# Side-chain changes in a minibinder against ribosomal protein bL9

The target is large ribosomal subunit protein bL9 from Aeriscardovia sp., possibly a single domain of it. Every structure and binding effect described here comes from computation, not measurement.

Target sequence: MSKQIKVILTKDVPSLGSAGQSVEVAAGYARNFLVRQGLAQLWTEKAAQKEEAAFAKRDAEKVESRQKAAALKDMLDGISVIIPAKVSESGKLFGGISPEAIAEKLKDKGIVIDPKTLHYEAIKQTGRYKVEARLYPQITSEFTVAVTEE

Starting binder: SPAEDFARRANGKIERETARAKRAFFHKGDKAKALKILHELAAYIKRQLKKAKQAVKDAATQKDAITYDEFFIDNSVRLALAENFIERLTQ

The binder has 91 residues in three helices. In its first helix, Phe25 lies against target Ser18, Gly20 and Gln21, Phe26 rests on target Gly20, Glu51, Glu52 and Phe55, and Lys22 forms a salt bridge with target Glu52. Backbone hydrogen bonds tie binder Phe26, His27 and Gly29 to the target around Ser22. From the third helix, Leu81 touches target Val63, while Phe85 and Arg88 meet target Phe55. This design is the first lead, and each mutant is made from and compared with the current lead.

1. Isoleucine in place of Phe85, with tyrosine in place of Arg88, is predicted to weaken binding. Both third-helix residues lie against target Phe55 in the lead, whereas the mutant cannot be placed reliably on the target. Losing the ring-to-ring contact of binder Phe85 may be costly, although the paired changes cannot be separated.

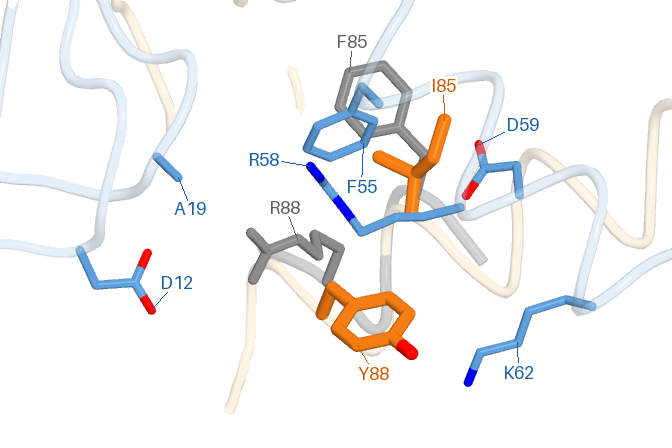
Binder Ile85 and Tyr88, overlaid on the lead's pose near target Phe55 and Arg58, with old side chains gray, new ones orange and target residues blue. The close-ups each come from a single predicted structure, whose polar contacts are dashed; only those that persist from model to model count as bonds in the text.

2. Glutamine in place of both Gly29 and Arg88 underperforms in silico. Binder Gly29, in the loop after the first helix, makes backbone hydrogen bonds with target Gln21 and Ser22. Glycine allows tight turns and close approach, so a side chain here may disturb the loop. With no dependable pose for the mutant, the part played by Gln88 is unknown.

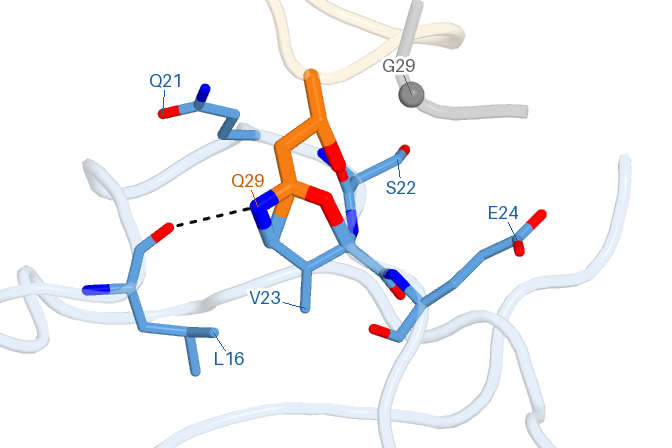
Glutamine in place of binder Gly29, beside target Gln21, Ser22 and Val23.

3. Glutamate in place of Lys22, together with methionine in place of Leu81, gives a predicted loss. The model no longer settles on a binding arrangement. Binder Lys22 pairs with target Glu52, so reversing its charge would plausibly turn attraction into repulsion. Exchanging one greasy side chain for another beside target Val63 seems the milder change.

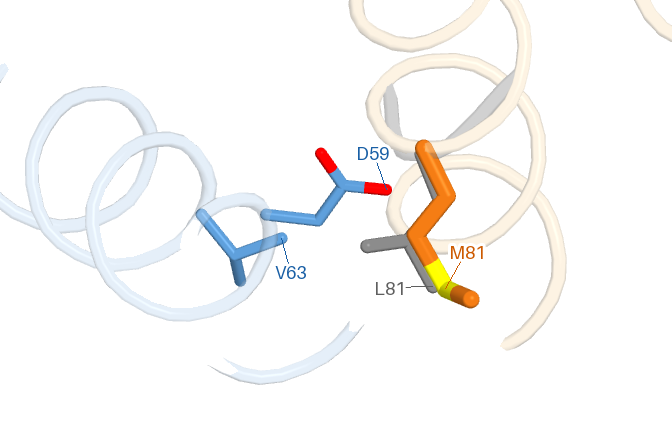
Methionine in place of binder Leu81, overlaid on the lead's pose near target Asp59 and Val63.

4. Serine in place of Phe25 and histidine in place of Glu83 are predicted to impair binding. Binder Glu83, on the third helix, has no lasting contact with the target, while Phe25 covers target Ser18, Gly20 and Gln21. The mutant's position is uncertain, but the likelier problem is that serine is too small to cover this patch.

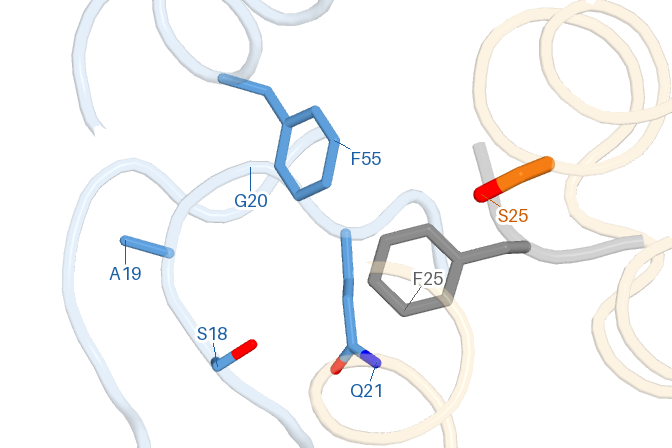
Serine in place of binder Phe25, with target Ser18, Gly20 and Gln21.

5. The combination of leucine in place of Phe26 and arginine in place of Leu81 is computed to be unfavorable. No convincing complex emerges. Leucine keeps the hydrophobic character of binder Phe26 but may not fill its place between target Gly20 and Phe55. Arginine, meanwhile, would bring a charge up against nonpolar target Val63.

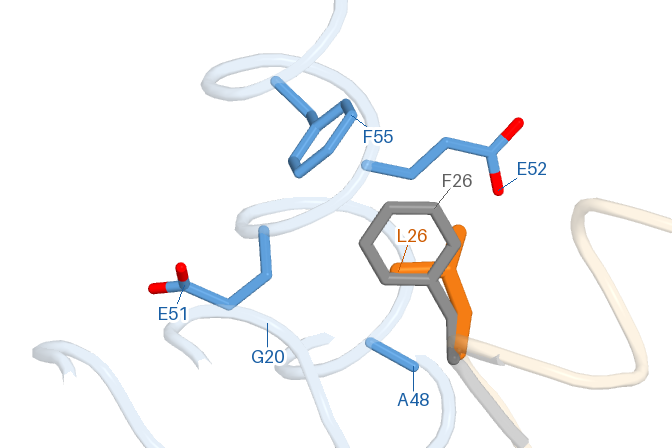
Leucine in place of binder Phe26, overlaid on the lead's pose among target Gly20, Glu51, Glu52 and Phe55.

6. With aspartate in place of Gly29 and lysine in place of Glu87, binding is predicted to weaken. Again the binder's placement is unresolved. Its Glu87, on the third helix, holds no regular target contact, so suspicion falls on the loop, where aspartate may hinder the backbone's approach to target Gln21 and Ser22.

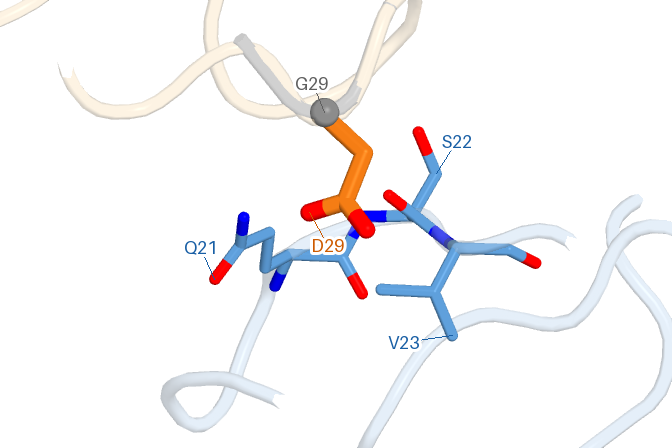
Aspartate in place of binder Gly29, overlaid on the lead's pose beside target Gln21, Ser22 and Val23.

7. Arginine in place of Lys22, with glutamate in place of Arg88, gives a large predicted gain. Binder Arg22 preserves the salt bridge to target Glu52. Where Arg88 sat near the like charge of target Arg58, Glu88 pairs with target Lys62 and still touches Phe55. The binder shifts: its Ala80 reaches target Val63, Leu81 reaches Ala60, and Asn84 hydrogen-bonds to Asp59, while His27 and Gly29 give up backbone bonds to target Ser22. Relief of charge repulsion is a plausible cause, though neither change is tested alone. Both are carried forward in the new lead.

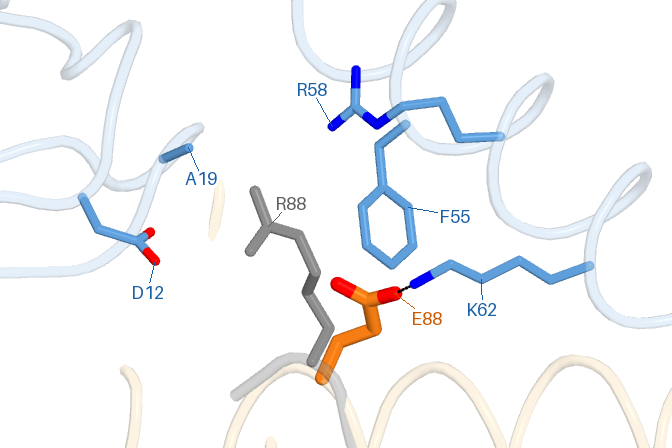
Glutamate in place of binder Arg88, with target Phe55, Arg58 and Lys62.

8. Lysine in place of Asn84 and asparagine in place of Phe85 are predicted to impair binding severely. Binder Asn84 hydrogen-bonds to target Asp59, whereas Lys84 loses that bond and lies near the positive target Lys62. Asn85 still touches target Phe55, but offers less nonpolar surface. The pose moves, and despite new first-helix contacts, binder Ala80, Leu81 and Glu88 lose packing, which suggests that the third helix loosens.

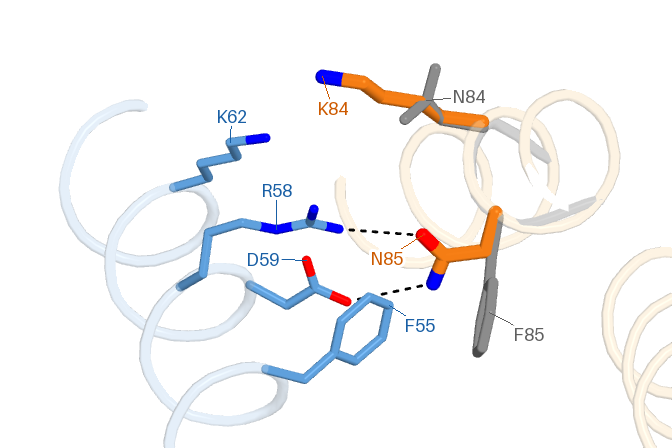
Binder Lys84 and Asn85 near target Phe55, Asp59 and Lys62, with the lead superimposed on the mutant's pose.

9. Histidine in place of Phe25, paired with leucine in place of Lys28, underperforms badly in silico. The predicted complex is too uncertain to interpret. Binder Lys28, at the end of the first helix, only grazes target Ser22, so the smaller, more polar ring at position 25 is the stronger suspect.

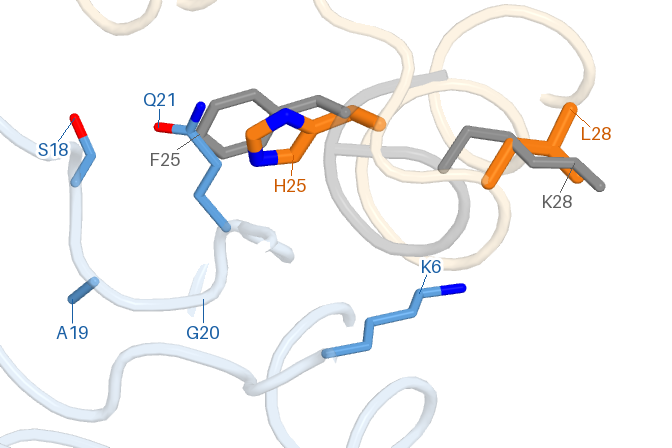
Binder His25 and Leu28, with target Lys6, Ser18, Gly20 and Gln21.

10. Arginine in place of Phe26 and lysine in place of Leu81 bring a large predicted loss. The mutant finds no well-defined seat. Although target Glu51 and Glu52 flank binder Phe26, the site probably uses their carbon chains for packing and gains little from a positive partner. Lys81 likewise puts a charge where leucine meets target Asp59, Ala60 and Val63.

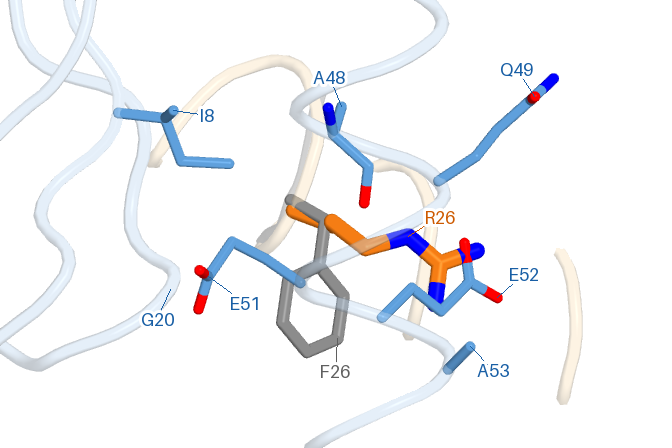
Arginine in place of binder Phe26, overlaid on the lead's pose near target Gly20, Glu51 and Glu52.

11. Tyrosine in place of Phe26, with alanine in place of Glu88, is computed to be highly unfavorable. No trustworthy pose results. Tyrosine adds only a hydroxyl, which may lack room or a partner near target Gly20 and Phe55. Alanine, however, also removes the bridge to target Lys62 and most of the side chain touching Phe55, so either change could be responsible.

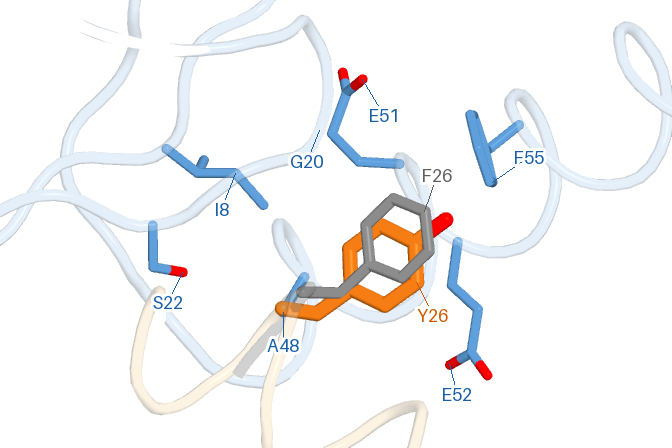
Tyrosine in place of binder Phe26, among target Gly20, Glu51, Glu52 and Phe55.

12. Histidine in place of Phe26 and threonine in place of His27 are predicted to weaken binding greatly. In the lead, binder His27 touches target Ala48 and makes a backbone hydrogen bond with Lys6; the mutant's contacts cannot be assigned with confidence. Every replacement of Phe26 so far accompanies a loss, suggesting a close fit to phenylalanine, although each comes with a second change.

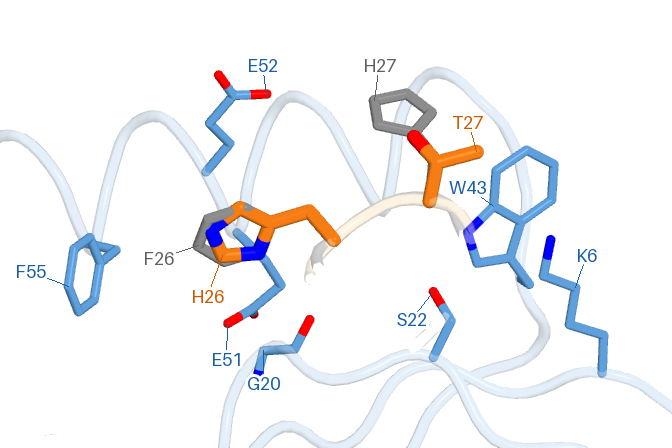
Binder His26 and Thr27, overlaid on the lead's pose near target Lys6, Ser22, Trp43 and Phe55.

13. Phenylalanine in place of Asp69, with methionine in place of Leu81, is predicted to strengthen binding greatly. Binder Asp69, on the third helix, has no stable partner, whereas Phe69 nestles against target Leu72, Met75, Gly110, Ile111 and Val112. Binder Lys53 gains a salt bridge to target Asp74 and contact with Met75, and His27 bonds to target Glu52. Met81 keeps target Asp59 and Ala60, but it and Ala80 leave Val63, and Glu88 loses its salt bridge. Covering a hydrophobic patch probably drives the gain, especially as Met81 also appears in the weaker mutant 3. This mutant, with both changes, becomes the current lead.

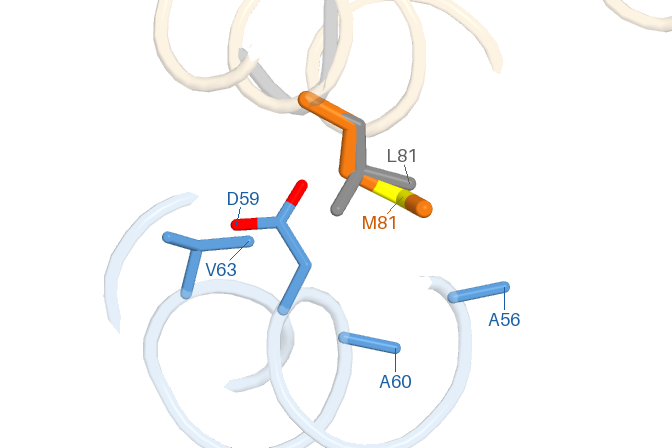
Methionine in place of binder Leu81 near target Asp59, Ala60 and Val63, with the previous binder superimposed on the mutant's pose.

14. Aspartate in place of His39 and tyrosine in place of Glu88 leave predicted binding essentially unchanged. Binder position 39, on the second helix, engages the target in neither form. Tyr88 keeps the contact with target Phe55, removes an acid from beside Asp59 and hydrogen-bonds to the backbone of Ala19, all without evident benefit. Position 88 apparently need not be acidic, and the current lead stays.

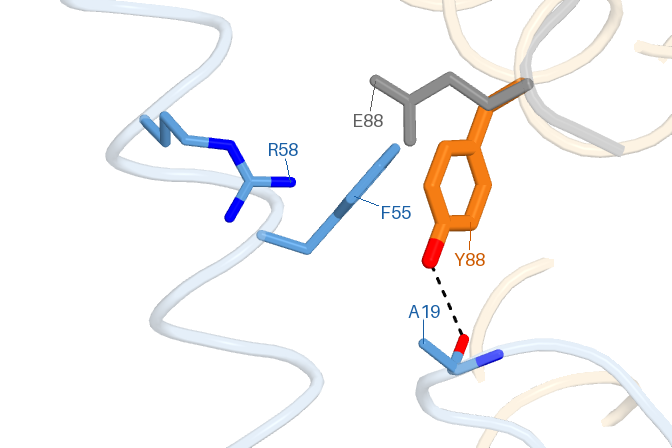
Tyrosine in place of binder Glu88, with target Ala19, Phe55 and Arg58.

15. Asparagine in place of Phe25, together with tyrosine in place of Ile73, is a large predicted loss. Asn25 merely brushes target Gln21 and Ser22, and the hydrogen bonds from binder Gly29 to target Gln21 and from binder Lys31 to target Ser18 disappear. This suggests that the phenyl ring supports the neighboring loop. On the third helix, Tyr73 keeps isoleucine's contacts with target Lys68 and Leu72 but loses Ala71, and may share the cost.

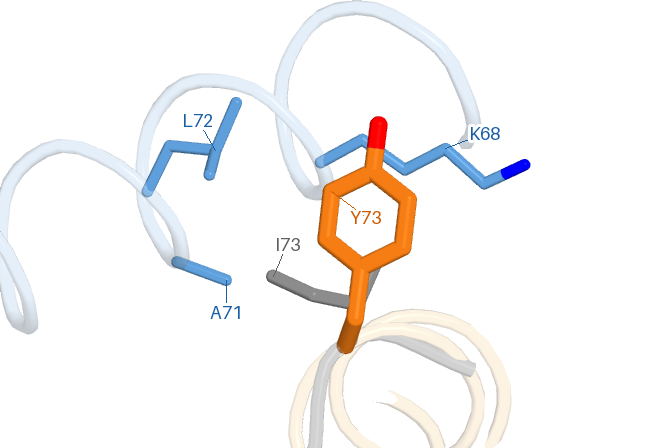
Tyrosine in place of binder Ile73, against target Lys68, Ala71 and Leu72.

The best design overall is mutant 13, which differs from the start by Arg22, Phe69, Met81 and Glu88. It far outperforms the starting design in silico, and its interface is predicted with confidence.

Final binder: SPAEDFARRANGKIERETARARRAFFHKGDKAKALKILHELAAYIKRQLKKAKQAVKDAATQKDAITYFEFFIDNSVRLAMAENFIEELTQ

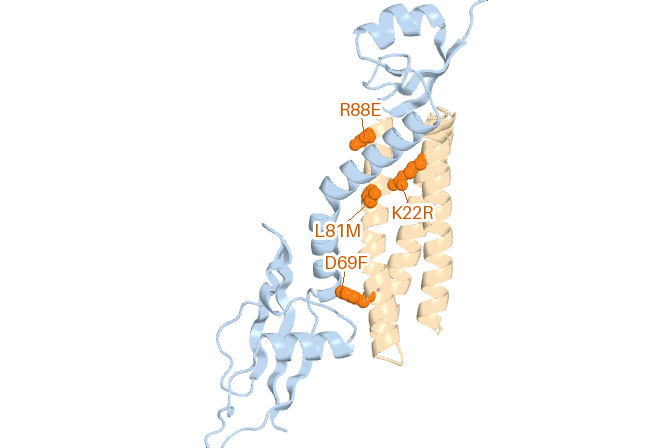
The final complex, with the target pale blue, the binder pale orange and side chains that differ from the start as orange spheres.

Against this target, the predictions favor a binder that grips two patches. At the first, around target Gly20 and Phe55, they favor phenylalanine at binder positions 25 and 26, glycine at 29, and a positive side chain at 22 facing target Glu52. At the second, around target Leu72, Met75 and Val112, they favor a large hydrophobic residue at binder position 69, flanked in the model by Ile66, Phe72 and Ile73, with Lys53 pairing with target Asp74.

Between the patches, the preferred designs follow the target's helix with leucine or methionine at binder position 81, asparagine at 84 and phenylalanine at 85, while 88 accepts glutamate or, in the final design, tyrosine. The predictions argue against small or polar replacements for the phenylalanines, a side chain at 29, an acid at 22, and positive charge at 81, 84 or 88. Because all the changes come in pairs, these preferences for individual positions remain inferences.